# Designing a minibinder against PhnB protein

The target was the PhnB protein from Verrucomicrobiales, or possibly one domain of it.

Target sequence: MSTSTTPIYVPVGYRSITPSLTVKDASVALKFYEAAFGAVLGLRLTDPQTGGVAHAEFRIGDSTLMISDEYPGYQCWAPEVGKGGLFMIYVPDVDAAFQKALKVGAFEVQGPADQFYGDRTARVNDPFGYRWTLAQRVKDVSEAEMTRLMAKWQAA

Starting minibinder, 70 residues: ERASRFTFAELAQRARDESDDPAEAFEIFNGMAREVHAEQGIQASPESTRESILNLLRVLFGEDFGKDIQ

Structure prediction before any mutation:
Amino acid sequence: MSTSTTPIYVPVGYRSITPSLTVKDASVALKFYEAAFGAVLGLRLTDPQTGGVAHAEFRIGDSTLMISDEYPGYQCWAPEVGKGGLFMIYVPDVDAAFQKALKVGAFEVQGPADQFYGDRTARVNDPFGYRWTLAQRVKDVSEAEMTRLMAKWQAA
Amino acid sequence: ERASRFTFAELAQRARDESDDPAEAFEIFNGMAREVHAEQGIQASPESTRESILNLLRVLFGEDFGKDIQ
């Protein structure tokens, strides 16, 4: 039984926040994200005037992202290298995921390493201006212990 | 213009536009990618950078691109 006037305000398969990426060639980027991160393509709306991607959606694990080509009239531009935000993807094997990303054209920022907060992480720049941390929880660290270790942490 | 103002996919295309020779395009792109890493304080190994460059060039320009570069 549906009411024709009031849909559920968050669509099925979405969460309150959905990242939206702008890239210069989303068709190429989608193939990259599929190969690098196991992205599964959903809706894709082709711009009839350019043949490019006006809007597309893809999932990585349980999370949906949106992507499009550049649309300057809507103030949507691709970022400079590494400036498109920093996203984290939790994966079952960071070392394997890092190598997989490099094999399809991502660039190393930081190789796999264990962090004081209990994650093993690696970081890459993708070819389209976005930076990604690949992460795997390998140890539970309490908030109290994390606070204590933070006092010793030295960041570059 | 600084290389870091572009994406790696853009730098790959610029290198390809500067030279029809895959080995030369590879070296042009490698120079720009190392420049980006230097500007951003990224200490990626030269080997991982060269691997990423070749992989991206093949993704963008074909699996057979630069197959004799290794």

The site on the target combined strand residues (F107, E108, V109, N125, R131), loop residues (including K24, E80, V81, G105, A106, P127 and F128) and helical residues (including K31, F32, L102 and V104). The binder faced it with three helices and their adjoining loops.

All structures and effects on binding came from computational prediction, and none was measured. Each design was built on the best design so far and compared with it. Mutations always refer to the binder.

## 1. F8W and E10L

Consider F8W with E10L, both in helix 1, which were predicted to worsen binding greatly. F8 had rested against the target's V81, F107 and N125. The larger tryptophan traded N125 for P127 and kept the backbone hydrogen bond to P127. L10 still lay against target K24 but could not form the glutamate's salt bridge. Crowding or the lost charge pair could have been responsible, and this design did not separate them.

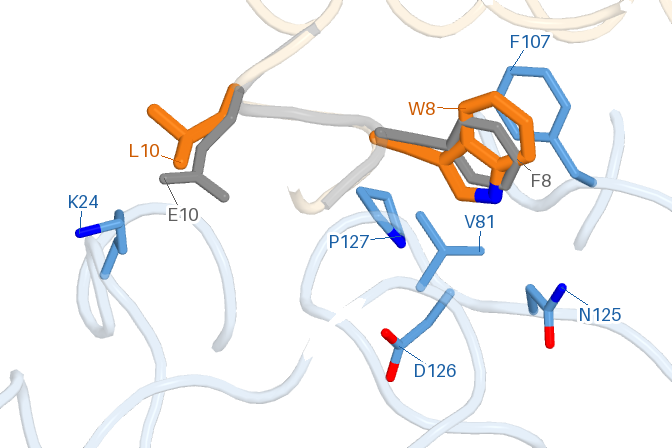
F8W and E10L near target K24, V81, F107, N125 and P127, with old side chains gray, new ones orange and target residues blue. In every panel, a dashed line is a polar contact in that particular model; the text goes by what most predictions agree on, which may be fewer bonds.

## 2. V59P

Bottom line on V59P: predicted binding was essentially unaffected. V59, in helix 3, had only grazed target V104, and proline made no lasting contact. Elsewhere, binder S45 gained a backbone hydrogen bond to target E108. The valine had probably contributed little, and it stayed in place.

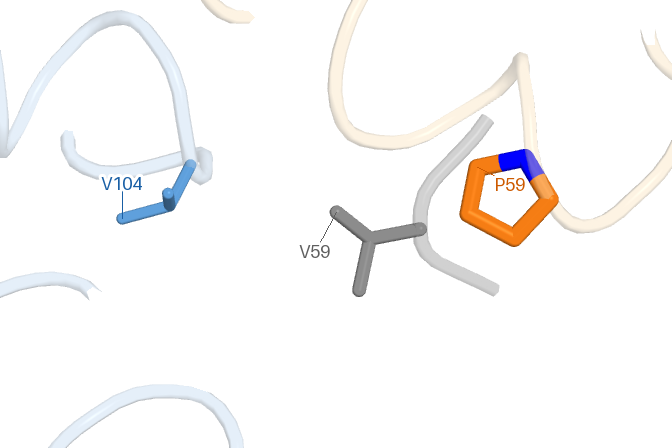
V59P beside target V104.

## 3. V59F

The predicted affinity conferred by V59F exceeded that of the best design so far. Where valine had hardly reached V104, phenylalanine packed against the target's K31, F32 and V104. The longer, flat side chain probably helped by covering nonpolar surface on the target's helices, which can include the hydrocarbon stem of a lysine. V59F was carried forward.

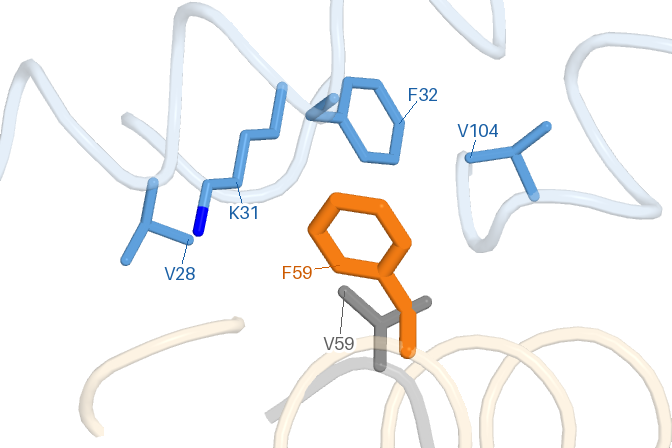
V59F with target V28, K31, F32 and V104.

## 4. E51K

With E51K, the binder was expected to bind about as strongly as before. Neither glutamate nor lysine at this helix 3 position made a persistent contact with the target, so the reversed charge apparently had no partner to act on. The mutation was not kept.

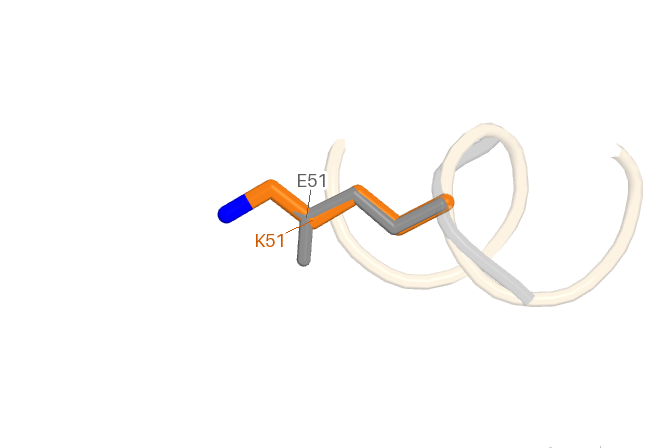
E51K, with no target residue close enough to be drawn.

## 5. R5L

Consider R5L, which left predicted binding about where it was. In the V59F design, R5 of the N-terminal loop only brushed target E80, and leucine did the same. Arginine can pair with glutamate, but so marginal a contact seemed to offer little to lose. R5 was retained.

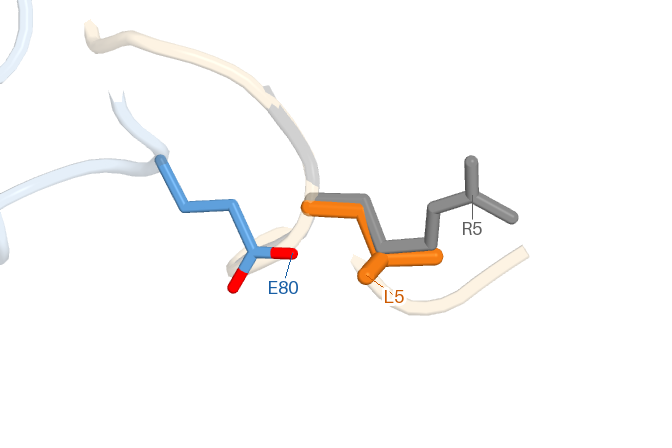
R5L beside target E80.

## 6. A44D

Bottom line on A44D: poorer predicted binding. A44, in the loop before helix 3, had packed against target E108. Aspartate stayed there, placing one negative charge beside another, and repulsion was the likely cost. Binder F6 gained a backbone hydrogen bond to target V81 and binder H37 settled against target F107, but these did not compensate. The alanine stayed.

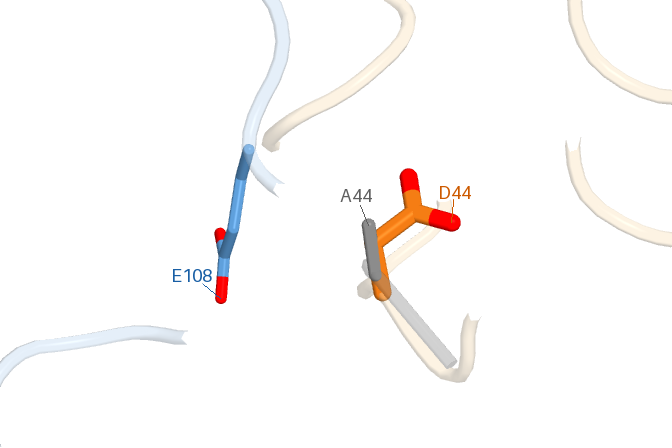
A44D beside target E108.

## 7. F6W and S52I

The predicted affinity conferred by F6W and S52I fell far below that of the best design so far. Loop position 6 barely reached target V81 with either ring. In helix 3, S52 had hydrogen bonded to the backbone of target A106 while touching F107. Isoleucine packed against L102 and F107 but had no hydroxyl for that bond. Binder A44 and S48 also lost their contacts with target E108.

A bulky side chain may have disturbed a close polar fit, although F6W could not be excluded as a cause. Neither mutation was kept.

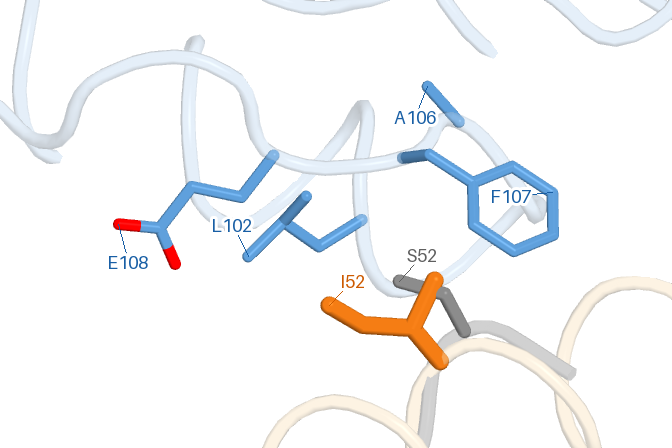
S52I with target L102, A106, F107 and E108.

## 8. F8Y

With F8Y, the binder was predicted to hold the target about as tightly. Tyrosine preserved the phenylalanine's packing against target V81, F107, N125 and P127, along with the backbone hydrogen bond to P127, and added a hydrogen bond to N125. That bond may only have repaid the cost of taking a hydroxyl out of water. F8 was retained.

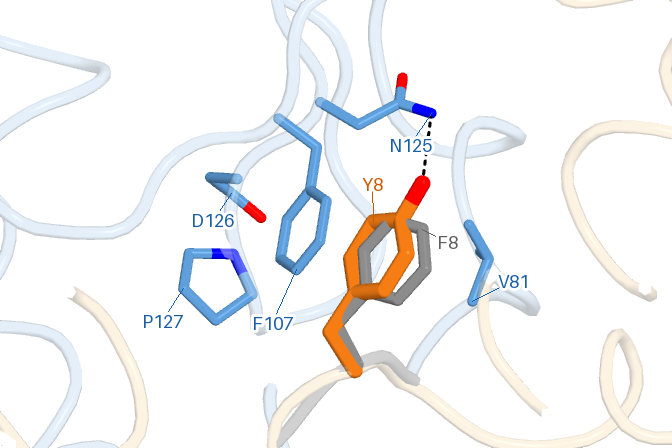
F8Y among target V81, F107, N125, D126 and P127.

## 9. S48Y

Consider S48Y, which made no clear difference to predicted binding. S48, in helix 3, had hydrogen bonded to target E108. Tyrosine instead lay against target F98 and L102 and hydrogen bonded to Q99. Elsewhere, binder R5 formed a salt bridge with target E80, and binder S45 made a backbone hydrogen bond to E108. Gains and losses appeared to balance, and S48 stayed.

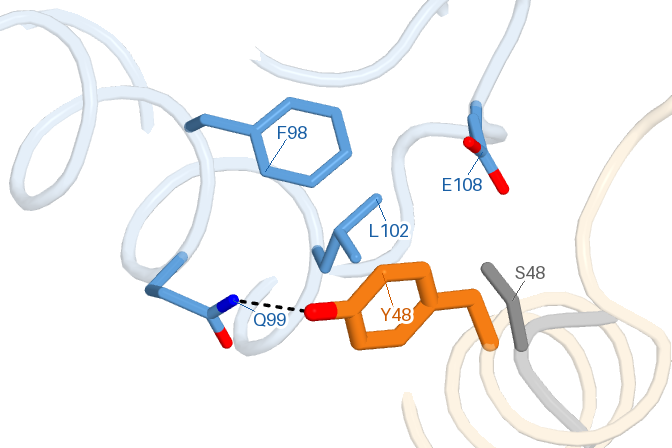
S48Y with target F98, Q99, L102 and E108.

## 10. S48R

Bottom line on S48R: modelled binding was about the same. Arginine gave up the serine's hydrogen bond and formed no salt bridge with target E108, resting instead on F98 and L102. The same R5 and S45 contacts appeared as with tyrosine. Position 48 thus seemed to accept quite different side chains without benefiting, and the serine was kept.

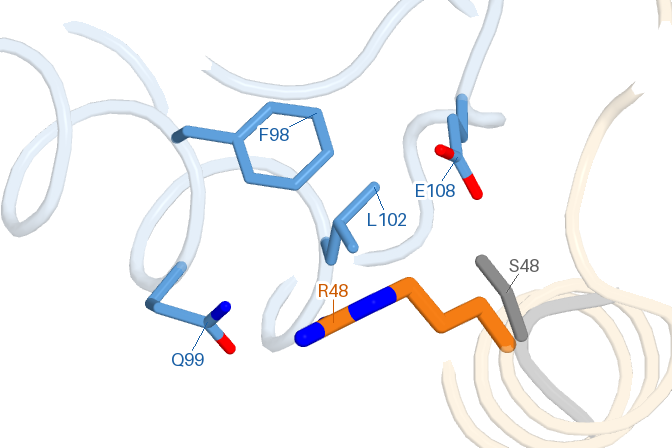
S48R with target F98, Q99, L102 and E108.

## 11. L56Q

The computed affinity conferred by L56Q trailed that of the best design so far. L56, in helix 3, had packed against target G105, F107 and P127. Glutamine hydrogen bonded to the G105 backbone and still touched P127, but lost F107. A polar amide was probably a poor substitute on this nonpolar surface, even with new contacts from binder R5, F6 and A33. The mutation was dropped.

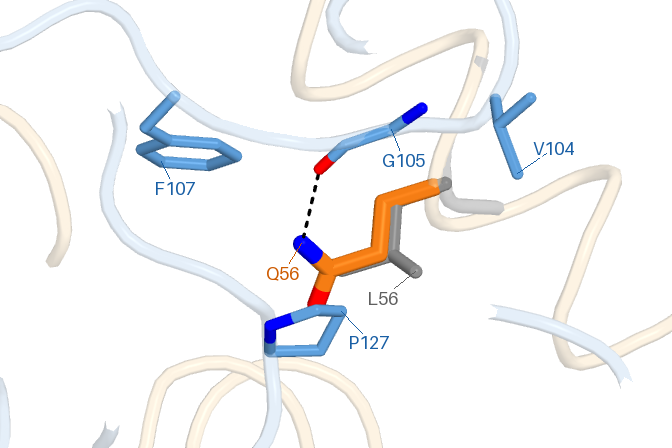
L56Q with target V104, G105, F107 and P127.

## 12. A9T

With A9T, the binder was expected to bind roughly as well. Like alanine, threonine at this helix 1 position packed against target P127 and F128 and made a backbone hydrogen bond to P127, which needs no particular side chain. Binder T7 lost its hydrogen bond to the P127 backbone and binder F29 lost contact with target F107, at no evident net cost. A9 was retained.

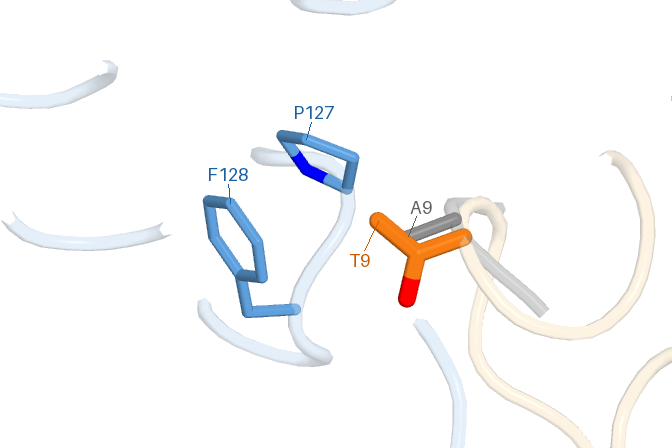
A9T beside target P127 and F128.

## 13. A33D

Consider A33D, which sharply weakened predicted binding. Position 33, in helix 2, only skimmed target F107 before and after, so the contacts did not explain the size of the effect. One possibility was that a carboxylate, poorly hydrated beside the aromatic ring, was costly to bury. Aspartate also favors helices much less than alanine does. A33 stayed.

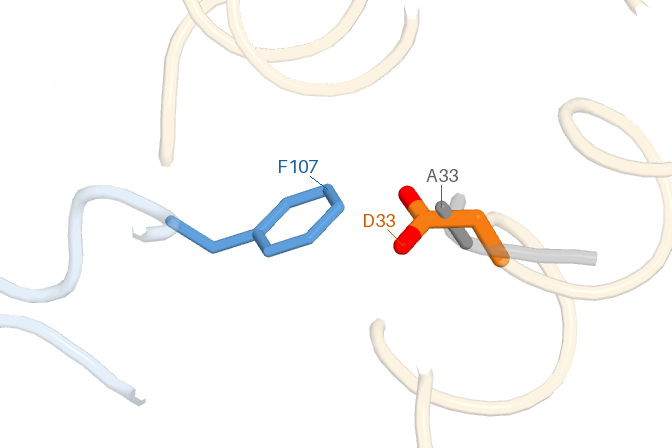
A33D beside target F107.

## 14. H37Y

Bottom line on H37Y: little change in predicted binding. H37, in helix 2, had made only glancing contact with target F107 and E108. Tyrosine packed against E108 and hydrogen bonded to its backbone and to target N125. As with F8Y, the new polar contacts may simply have replaced bonds to water. The mutation was not carried forward.

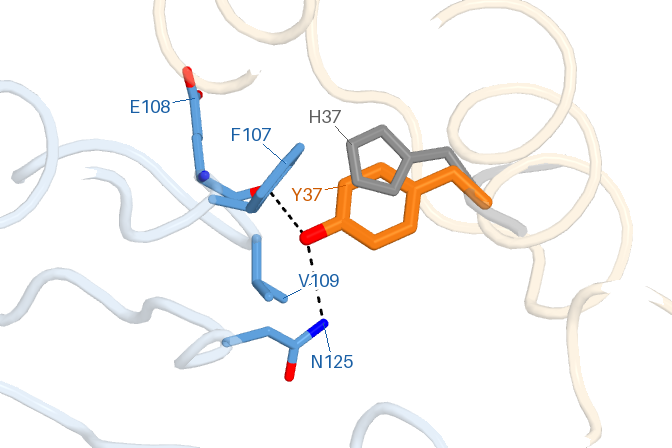
H37Y with target F107, E108, V109 and N125.

## 15. L56I

The predicted affinity conferred by L56I was lower than that of the best design so far. Isoleucine kept the leucine's contacts with target G105, F107 and P127 and also reached F32, so lost partners could not account for the result. Branching closer to the backbone may have suited the helix or the target surface less well. Together with L56Q, this suggested that shape mattered here as well as nonpolar character. L56 stayed.

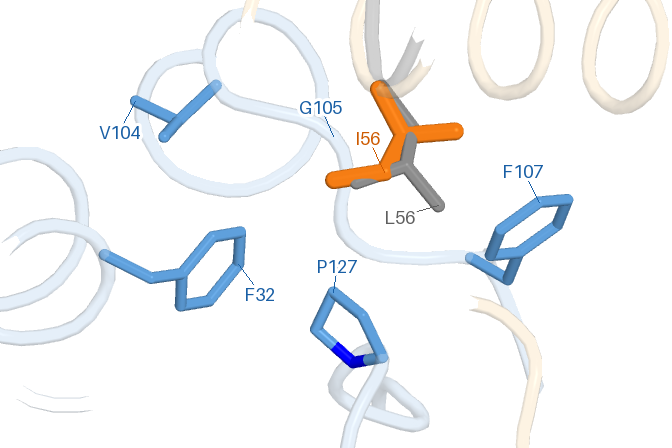
L56I with target F32, V104, G105, F107 and P127.

## 16. F6Y and I53S

With F6Y and I53S, the binder was predicted to bind more strongly. Y6, like F6, scarcely touched target V81. In helix 3, S53 remained against target F107, as isoleucine had been, and binder A33, H37 and T49 now packed against that ring too. The smaller side chain may have let helices 2 and 3 close around F107, but neither mutation was tested alone, so the gain belonged to the pair. Both were carried forward.

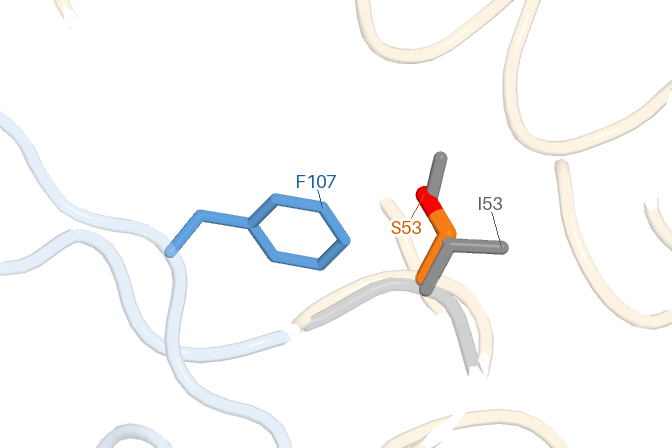
I53S beside target F107.

## 17. I42M and F59L

Consider I42M with F59L, which lowered predicted affinity. At loop position 42, methionine packed against target V109 just as isoleucine had. L59 kept target F32 and V104 but no longer reached K31, and binder Q40 lost its hydrogen bond to target R131. Reduced coverage at position 59 would fit the earlier gain from V59F, though I42M may also have contributed. Neither mutation was kept.

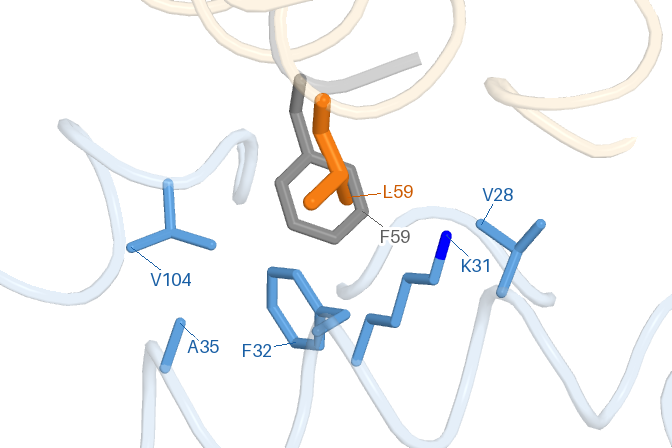
F59L with target V28, K31, F32, A35 and V104.

## The final design and what the target favored

The best design overall was design 16, carrying F6Y, I53S and V59F. Its predicted binding was far better than that of the starting design, and its interface was modelled with confidence.

Final sequence: ERASRYTFAELAQRARDESDDPAEAFEIFNGMAREVHAEQGIQASPESTRESSLNLLRFLFGEDFGKDIQ

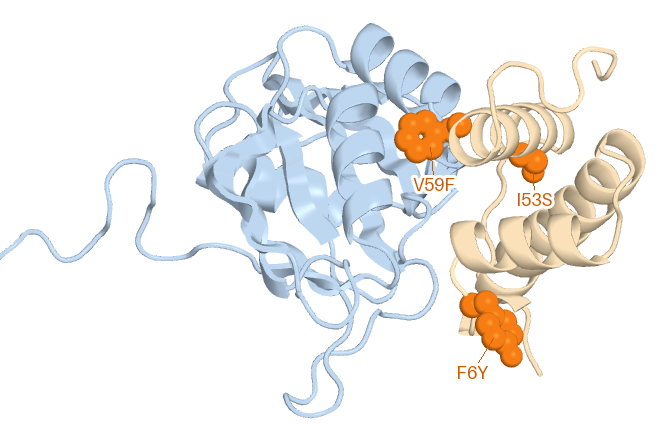
The final complex, with the target pale blue, the binder pale orange and the side chains that differ from the start shown as orange spheres.

Target F107 lay at the center of the interface, surrounded by binder F8, F29, A33, H37, T49, S52, S53 and L56. The predictions favored a close, uncharged fit around this ring: phenylalanine or tyrosine at position 8, alanine over aspartate at 33, and leucine over glutamine or isoleucine at 56. Serine at 53 was favored in combination with Y6. At position 59 they favored a large aromatic side chain, with phenylalanine spanning target K31, F32 and V104.

Polar contacts bordered this core. Binder F8 and A9 made backbone hydrogen bonds with target P127, E10 paired with target K24, Q40 bonded to target V81 and R131, and S52 and N55 bonded to the backbone of target A106 and L102. Their individual contributions were not isolated, but both designs that removed the E10 or S52 side chain interaction fared far worse in the predictions.

The predictions argued against negative charge at position 33 beside target F107 or at 44 beside target E108, and against the pairs F8W with E10L, F6W with S52I, and I42M with F59L. Positions 5, 9, 37, 48 and 51 tolerated the mutations tried, and extra hydrogen bonds from tyrosine at 8, 37 or 48 brought no predicted gain.